Engineer: The target is a CdiI immunity protein domain-containing protein from Actinomycetes.

Target sequence: MRNRCWAGLGRPGRSALDQVRLFLATLVADASGLDEVRANVARLAEVDPETVERGARALDDLLAAPPADGTLAWLVAWDANTVLDDDTSDTVAAQWLRELAEVLREVLAHVPGLSNKNV

Starting minibinder: NPPPFPPPIQRILDLLDELRRARREFGAGSPEFERRRQELHRRAMDIARRNGINEPQVAFLFQ

Backbone model:
């Protein structure tokens, strides 16, 4: 059982795309909005802040080296189950993903110890 | 389109989808939902353990 394939929202070495997809499908898709995402992520950070840190890093990495055209819009629509005003625009999707990353960083800023000191 | 998730991950995500449907159908406070939740939780934890997937994360998702 070598590999921690999941390792929360992704293990070291898994692509940023895969890590973001897992984060969206598990923690975002069933939420009614970013306020509920914040609450859910805050509860996760109480038991596993490293998973939240990796999610925020994966989002930053994905946005810095975006995938093929249409992929960001697809992720938001399908993995995040979120309807945006322009559901075919990677630019609109990227902005929403940046807002999500800020939510994660806000949550991490209120977790004492491990993640805030080293990120 | 992004590639499919690895099979053990996809199996856990499918179980999570079943949980979400059961919550909508039965209601989170019902005995029917709690019975289904416990079954799905057991199955997901077994998959996680066999595949080295983060068990606390999976437990969090199925509570």
């Amino acid at each position: 059982m070598r590999n921690r394939c999941w390792a929360g929202l992704g293990r070291p070495g898994r692509s940023a795309l895969d890590q973001v997809r897992l984060f969206l499908a598990t923690l975002v898709a069933d939420a009614s909005g970013l306020d509920e995402v914040r609450a859910n992520v805050a509860r996760l950070a109480e038991v596993d802040p490293e998973t939240v840190e990796r999610g925020a890093r994966a989002l930053d990495d994905l946005l810095a080296a975006p995938p093929a055209d249409g992929t960001l819009a697809w992720l938001v629509a399908w993995d995040a189950n979120t309807v945006l005003d322009d559901d075919t625009s990677d630019t609109v999707a990227a902005q929403w993903l940046r807002e999500l990353a800020e939510v994660l960083r806000e949550v991490l800023a209120h977790v004492p110890g491990l993640s805030n000191k080293n990120v | 389109n992004p590639p499919p998730f690895p099979p053990p991950i996809q199996r856990i995500l499918d179980l999570l989808d079943e949980l979400r449907r059961a919550r909508r159908e039965f209601g989170a406070g019902s005995p029917e939902f709690e019975r289904r939740r416990q079954e799905l939780h057991r199955r997901a934890m077994d998959i996680a353990r066999r595949n080295g997937i983060n068990e606390p994360q999976v437990a969090f998702l199925f509570q």

Analyst: All structures and binding effects here are computed predictions, not experimental measurements.

Engineer: The binder's Arg50, in helix 2, has no lasting contact with the target. Is Arg50Gln predicted to be good or bad for binding?

Analyst: Neither. Gln50 makes no lasting contact either, so this charge probably matters little. The starting design remains the running best.

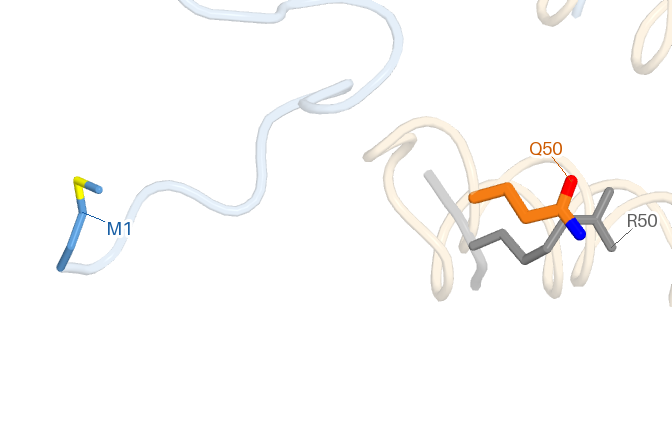
Arg50Gln near target Met1, with the old side chain gray, the new one orange and target residues blue. These views use one predicted model apiece and draw its polar contacts as dashes; the description keeps to bonds found in a majority of the models.

Engineer: The binder's Phe5 rests against target Arg21 and Leu22, while Arg49 has no stable partner. Its Arg20 forms a salt bridge with target Asp30 and hydrogen bonds to the backbone of Ala25 and Thr26. Is Phe5Ile/Arg20Lys/Arg49Gln favourable or unfavourable?

Analyst: Unfavourable in the prediction, with no reliable placement of the binder. Losing the aromatic ring or arginine's branched hydrogen-bonding group could matter, but the swaps can't be separated.

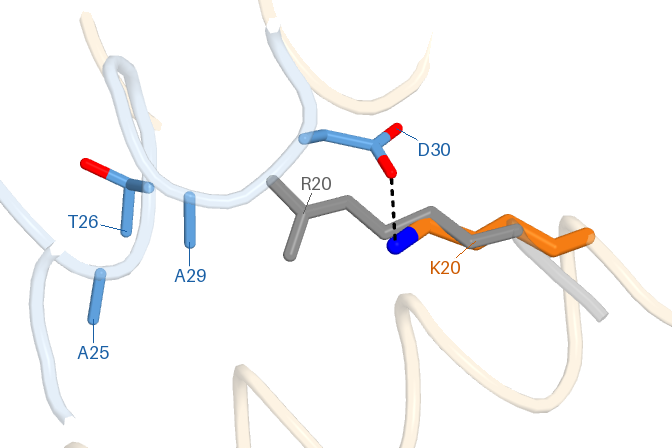
Arg20Lys with target Ala25, Thr26, Ala29 and Asp30.

Engineer: Pro2, in the binder's opening loop, lies against target Arg21 and Trp74. How would Pro2Leu change the interaction?

Analyst: It likely wouldn't. Leucine covers the same residues, suggesting either nonpolar side chain serves. Binder Arg20 loses its hydrogen bonds to the target backbone at no evident cost. Pro2 stays.

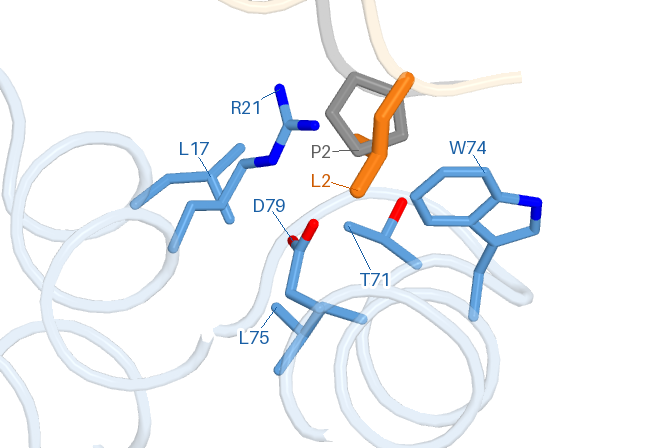
Pro2Leu among target residues including Arg21, Thr71 and Trp74.

Engineer: Asn51, in binder helix 2, has no persistent target contact. Is Asn51Ile good or bad?

Analyst: Neither, as modelled. Ile51 only grazes target Leu9, probably burying too little surface to help. The running best is unchanged.

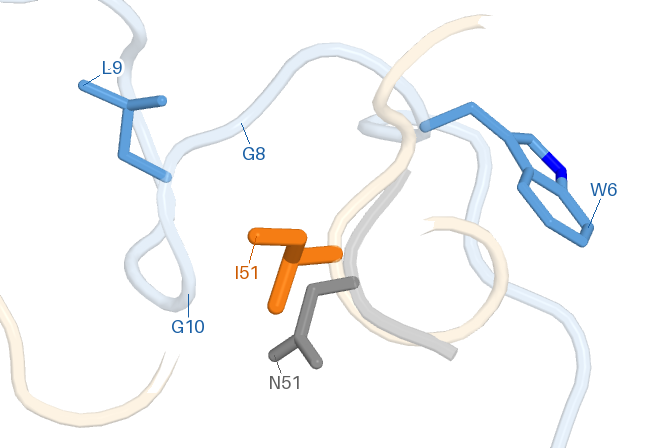
Asn51Ile near target Trp6 and Leu9, with the old binder laid onto the new pose.

Engineer: Binder Arg20 engages target Ala25, Thr26 and Asp30. Loop residue Asn54 brushes target Trp6, Ala7, Gly8 and Asp48, and Gln57 in helix 3 sits against Trp6 and Gly8. Is Arg20Tyr/Asn54Asp/Gln57Phe favourable?

Analyst: Favourable by a large predicted margin, and this becomes the running best. Phe57 nestles against target Leu9, Thr26 and Leu44. Tyr20 lies against Asp30 without the former salt bridge or hydrogen bonds, and Asp54 skims Cys5, Ala7 and Gly8. Binder Phe5 also gains contact with target Ala25, and binder Leu13 with Ala25 and Thr26. Better nonpolar packing is a plausible explanation, though no single swap can take the credit.

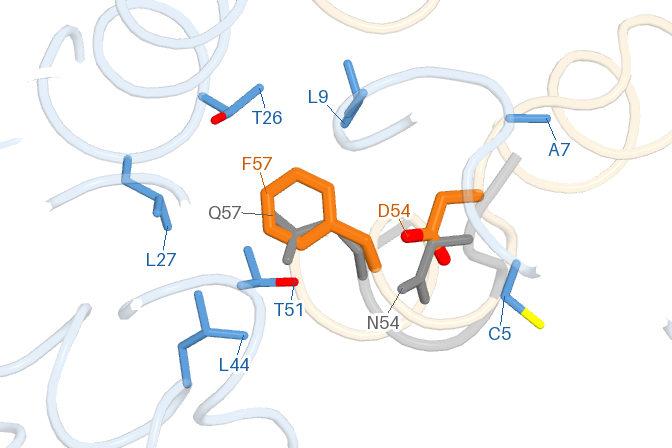
Gln57Phe and Asn54Asp with target residues including Cys5, Leu9, Thr26 and Leu44.

Engineer: The binder's Asn1 leans on target Trp74. What would Asn1Pro do to the interaction?

Analyst: It is predicted to weaken it, so Asn1 stays. Pro1 has no stable contact. Binder Pro2 trades target Arg21 for Trp78, Pro3 settles against Arg21 and Trp74, and Leu13 loses Thr26. This rearrangement may be the cost, more than proline itself.

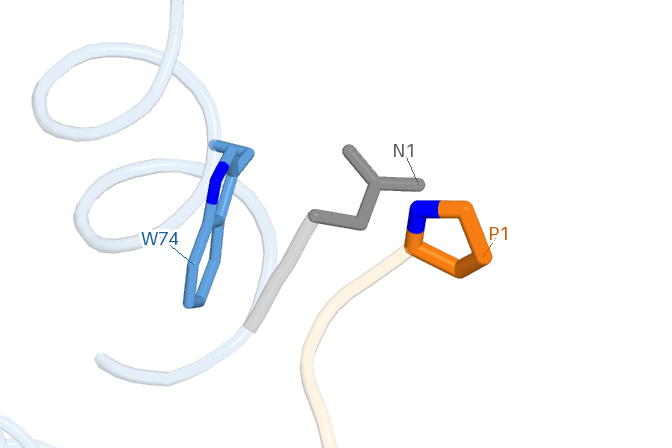
Asn1Pro beside target Trp74.

Engineer: Leu16, in binder helix 1, presses against target Thr26. Good or bad: Leu16Asn?

Analyst: Bad, with a large predicted loss. Asn16 loses that contact and the binder shifts, separating its Phe5 from target Leu22 and its Leu13 from Thr26. Binder Asp54 gains a hydrogen bond to target Thr51 and a salt bridge with target Arg54, but also approaches the negative Asp48. A shorter, polar side chain probably can't replace leucine's fit against threonine's methyl group.

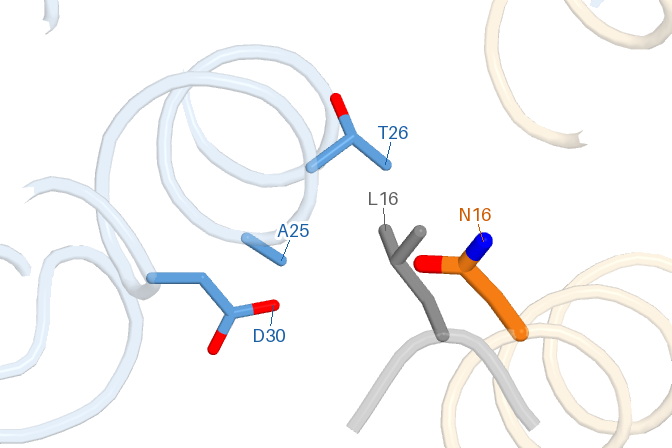
Leu16Asn with target Ala25, Thr26 and Asp30.

Engineer: Binder Pro3 has a backbone hydrogen bond to target Arg21, Ile9 in helix 1 lightly touches Leu22, and Leu61 in helix 3 meets Thr26. Is Pro3Gln/Ile9Gln/Leu61Ile favourable or unfavourable?

Analyst: Strongly unfavourable in the model, which finds no dependable binding arrangement. A looser loop, added polarity or altered branching beside Thr26 could each contribute.

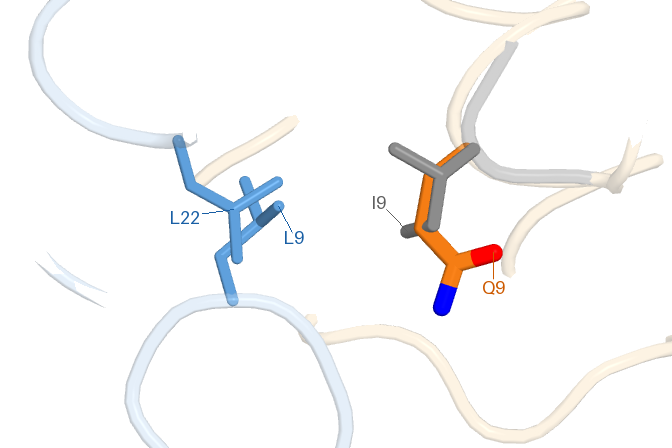
Ile9Gln near target Leu9 and Leu22, with the variant laid onto the earlier design's pose.

Engineer: The running best still has Leu16 against target Thr26. How would Leu16Tyr change things?

Analyst: It would weaken predicted binding. Tyr16 keeps the contact, but the binder moves. Its Leu13 and Phe57 reach target Leu22 and its Asp54 pairs with target Arg54, while Phe5 loses Leu22 and Ala25, and Leu13 loses Thr26. Taken with asparagine, this suggests the site needs leucine's size as well as its nonpolar character.

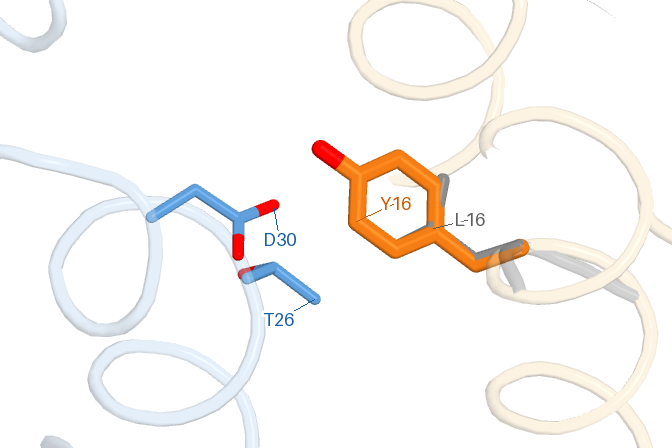
Leu16Tyr with target Thr26 and Asp30, the old binder laid onto the new pose.

Engineer: Asp17, in binder helix 1, sits close to target Asp30. Is Asp17Arg good or bad?

Analyst: Good, according to the prediction, and it joins the running best. Arg17 lies against Asp30, forms a salt bridge with it and hydrogen bonds to the backbone of target Ala25. The gain probably comes from turning repulsion into attraction, with a side chain long enough to reach the backbone too.

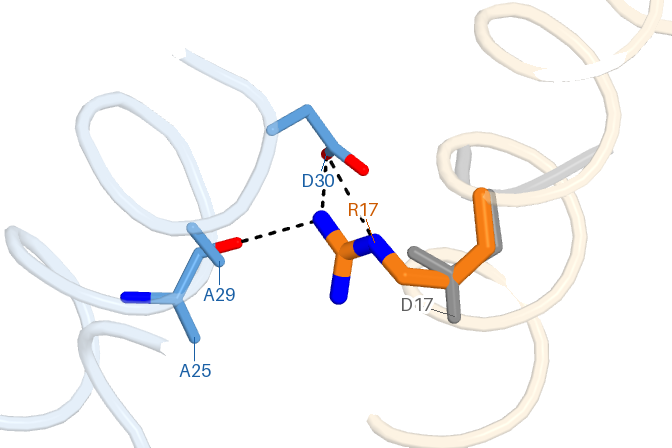
Asp17Arg with target Ala25, Ala29 and Asp30.

Engineer: Binder Leu16 and Leu61 both contact target Thr26, and binder Asp54 now rests on Cys5. Is Leu16Glu/Asp54Asn/Leu61Trp favourable?

Analyst: It is predicted to be very unfavourable, and the binder has no trustworthy placement. Putting both a charge and a bulky ring beside Thr26 may spoil the packing, but the individual effects are unknown.

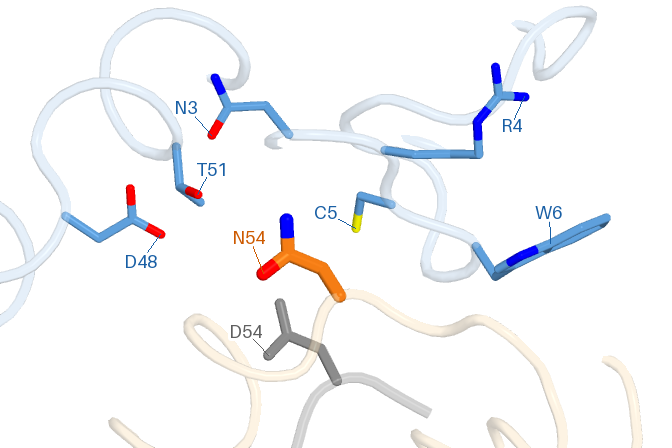
Asp54Asn with target residues including Cys5, Trp6, Asp48 and Thr51.

Engineer: Gln10, in binder helix 1, makes no sustained target contact. How would Gln10Arg affect the interaction?

Analyst: It would strengthen it in the model, and Arg10 is carried into the running best. Arg10 makes no sustained contact either, so the contacts don't explain the gain.

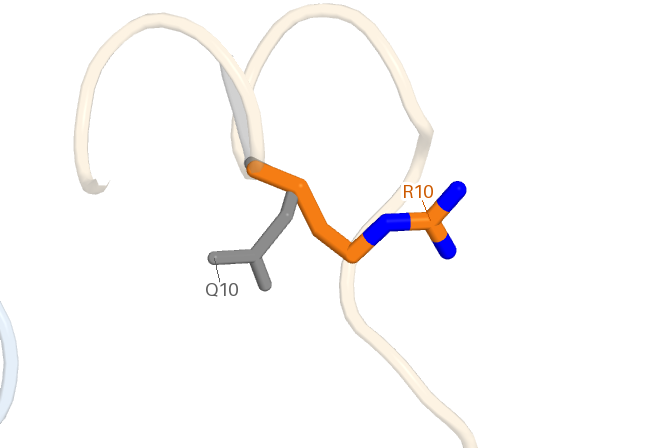
Gln10Arg, with no target residue close enough to be drawn.

Engineer: With Arg10 and Arg17 in place, binder Asn1 still leans on target Trp74. Is Asn1Pro good or bad here?

Analyst: Neither, in this prediction, and Asn1 stays. This time Pro1 keeps the Trp74 contact, which may be why it is tolerated. A swap's effect can depend on the rest of the binder.

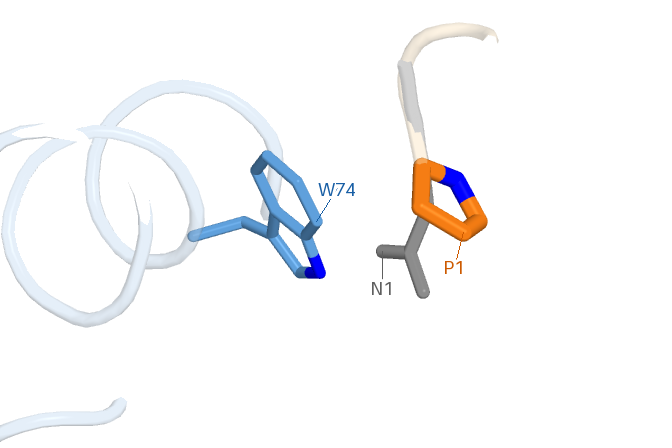
Asn1Pro next to target Trp74.

Engineer: Binder Arg17 bonds with target Asp30 and the Ala25 backbone. Is Arg17Asp favourable or unfavourable?

Analyst: Unfavourable, with a large computed loss. Both bonds disappear, negative charges face each other again, and binder Phe5 loses contact with target Asp79. The reversal supports charge pairing as the reason arginine suits this position.

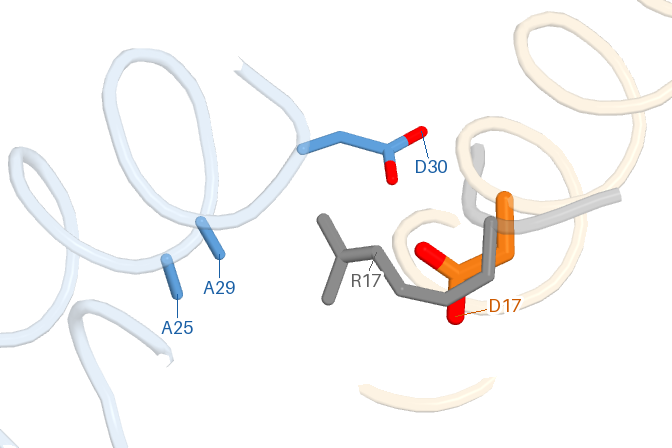
Arg17Asp with target Ala25, Ala29 and Asp30.

Engineer: Binder Ile9 now lies against target Trp6, Leu16 against Thr26, and Arg17 engages Ala25 and Asp30. How would Ile9Asp/Leu16Ile/Arg17Leu change the interaction?

Analyst: It is expected to weaken it greatly. The binder docks differently, with Asp9 just reaching target Asp30, Ile16 grazing Thr26, and Leu17 against Arg43 and Leu44. Losing the salt bridge and charging a nonpolar contact are plausible causes, though no swap is isolated.

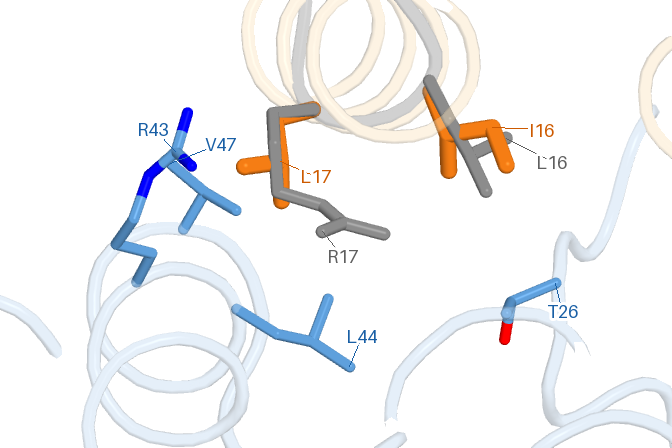
Arg17Leu and Leu16Ile with target Thr26, Arg43, Leu44 and Val47, the old binder laid onto the new pose.

Engineer: Val58, in binder helix 3, has no regular target contact. Good or bad: Val58Phe?

Analyst: Bad for predicted binding, so Val58 stays. Phe58 reaches target Leu22, yet the added contact doesn't pay off. Crowding is possible, but the contacts don't establish a cause.

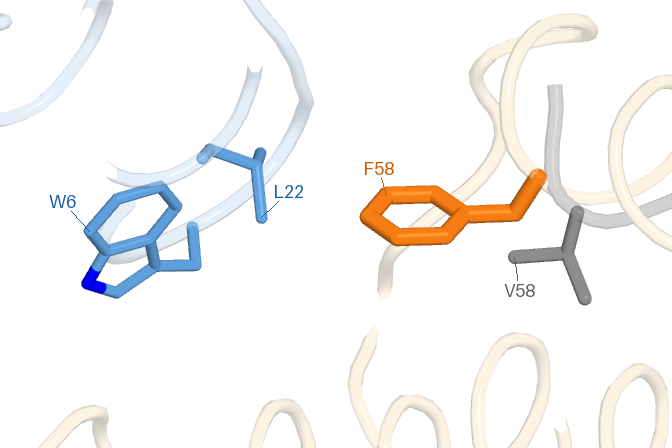
Val58Phe with target Trp6 and Leu22.

Engineer: Which design is best overall?

Analyst: The one carrying Gln10Arg/Asp17Arg/Arg20Tyr/Asn54Asp/Gln57Phe. It is predicted to bind far better than the start, with a confidently modelled interface.

Final sequence: NPPPFPPPIRRILDLLRELYRARREFGAGSPEFERRRQELHRRAMDIARRNGIDEPFVAFLFQ

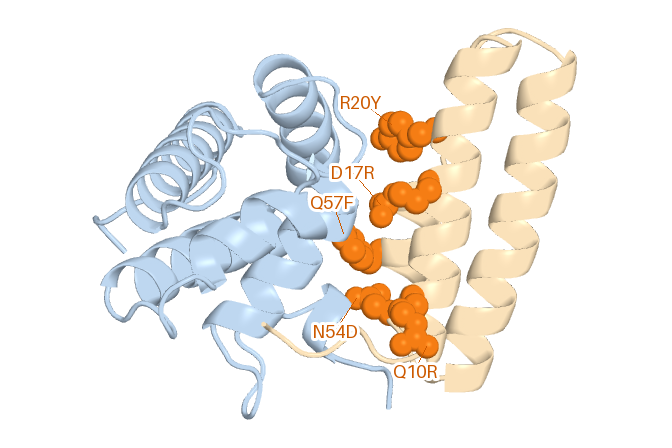
The final complex, with the target pale blue, the binder pale orange and side chains that differ from the start as orange spheres.

Engineer: What does this target want from a binder?

Analyst: The predictions favor nonpolar packing around target Thr26, supplied by binder Leu13, Leu16, Phe57 and Leu61, with leucine preferred among the residues tried at 16. Binder Phe57 and Phe60 cover target Leu44, and Ile9 meets Trp6. In the binder's opening loop, Phe5 lies against target Arg21, Leu22, Ala25 and Asp79, while position 2 accepts proline or leucine beside Trp74. Many of these contacts are never tested singly.

At target Asp30, the predictions favor arginine at binder position 17. Tyr20, Asp54 and Phe57 are supported only as a set, and Arg10 helps for reasons the contacts don't reveal. The changes to avoid are a negative charge at 17, a small polar or bulky aromatic residue at 16, and phenylalanine at 58.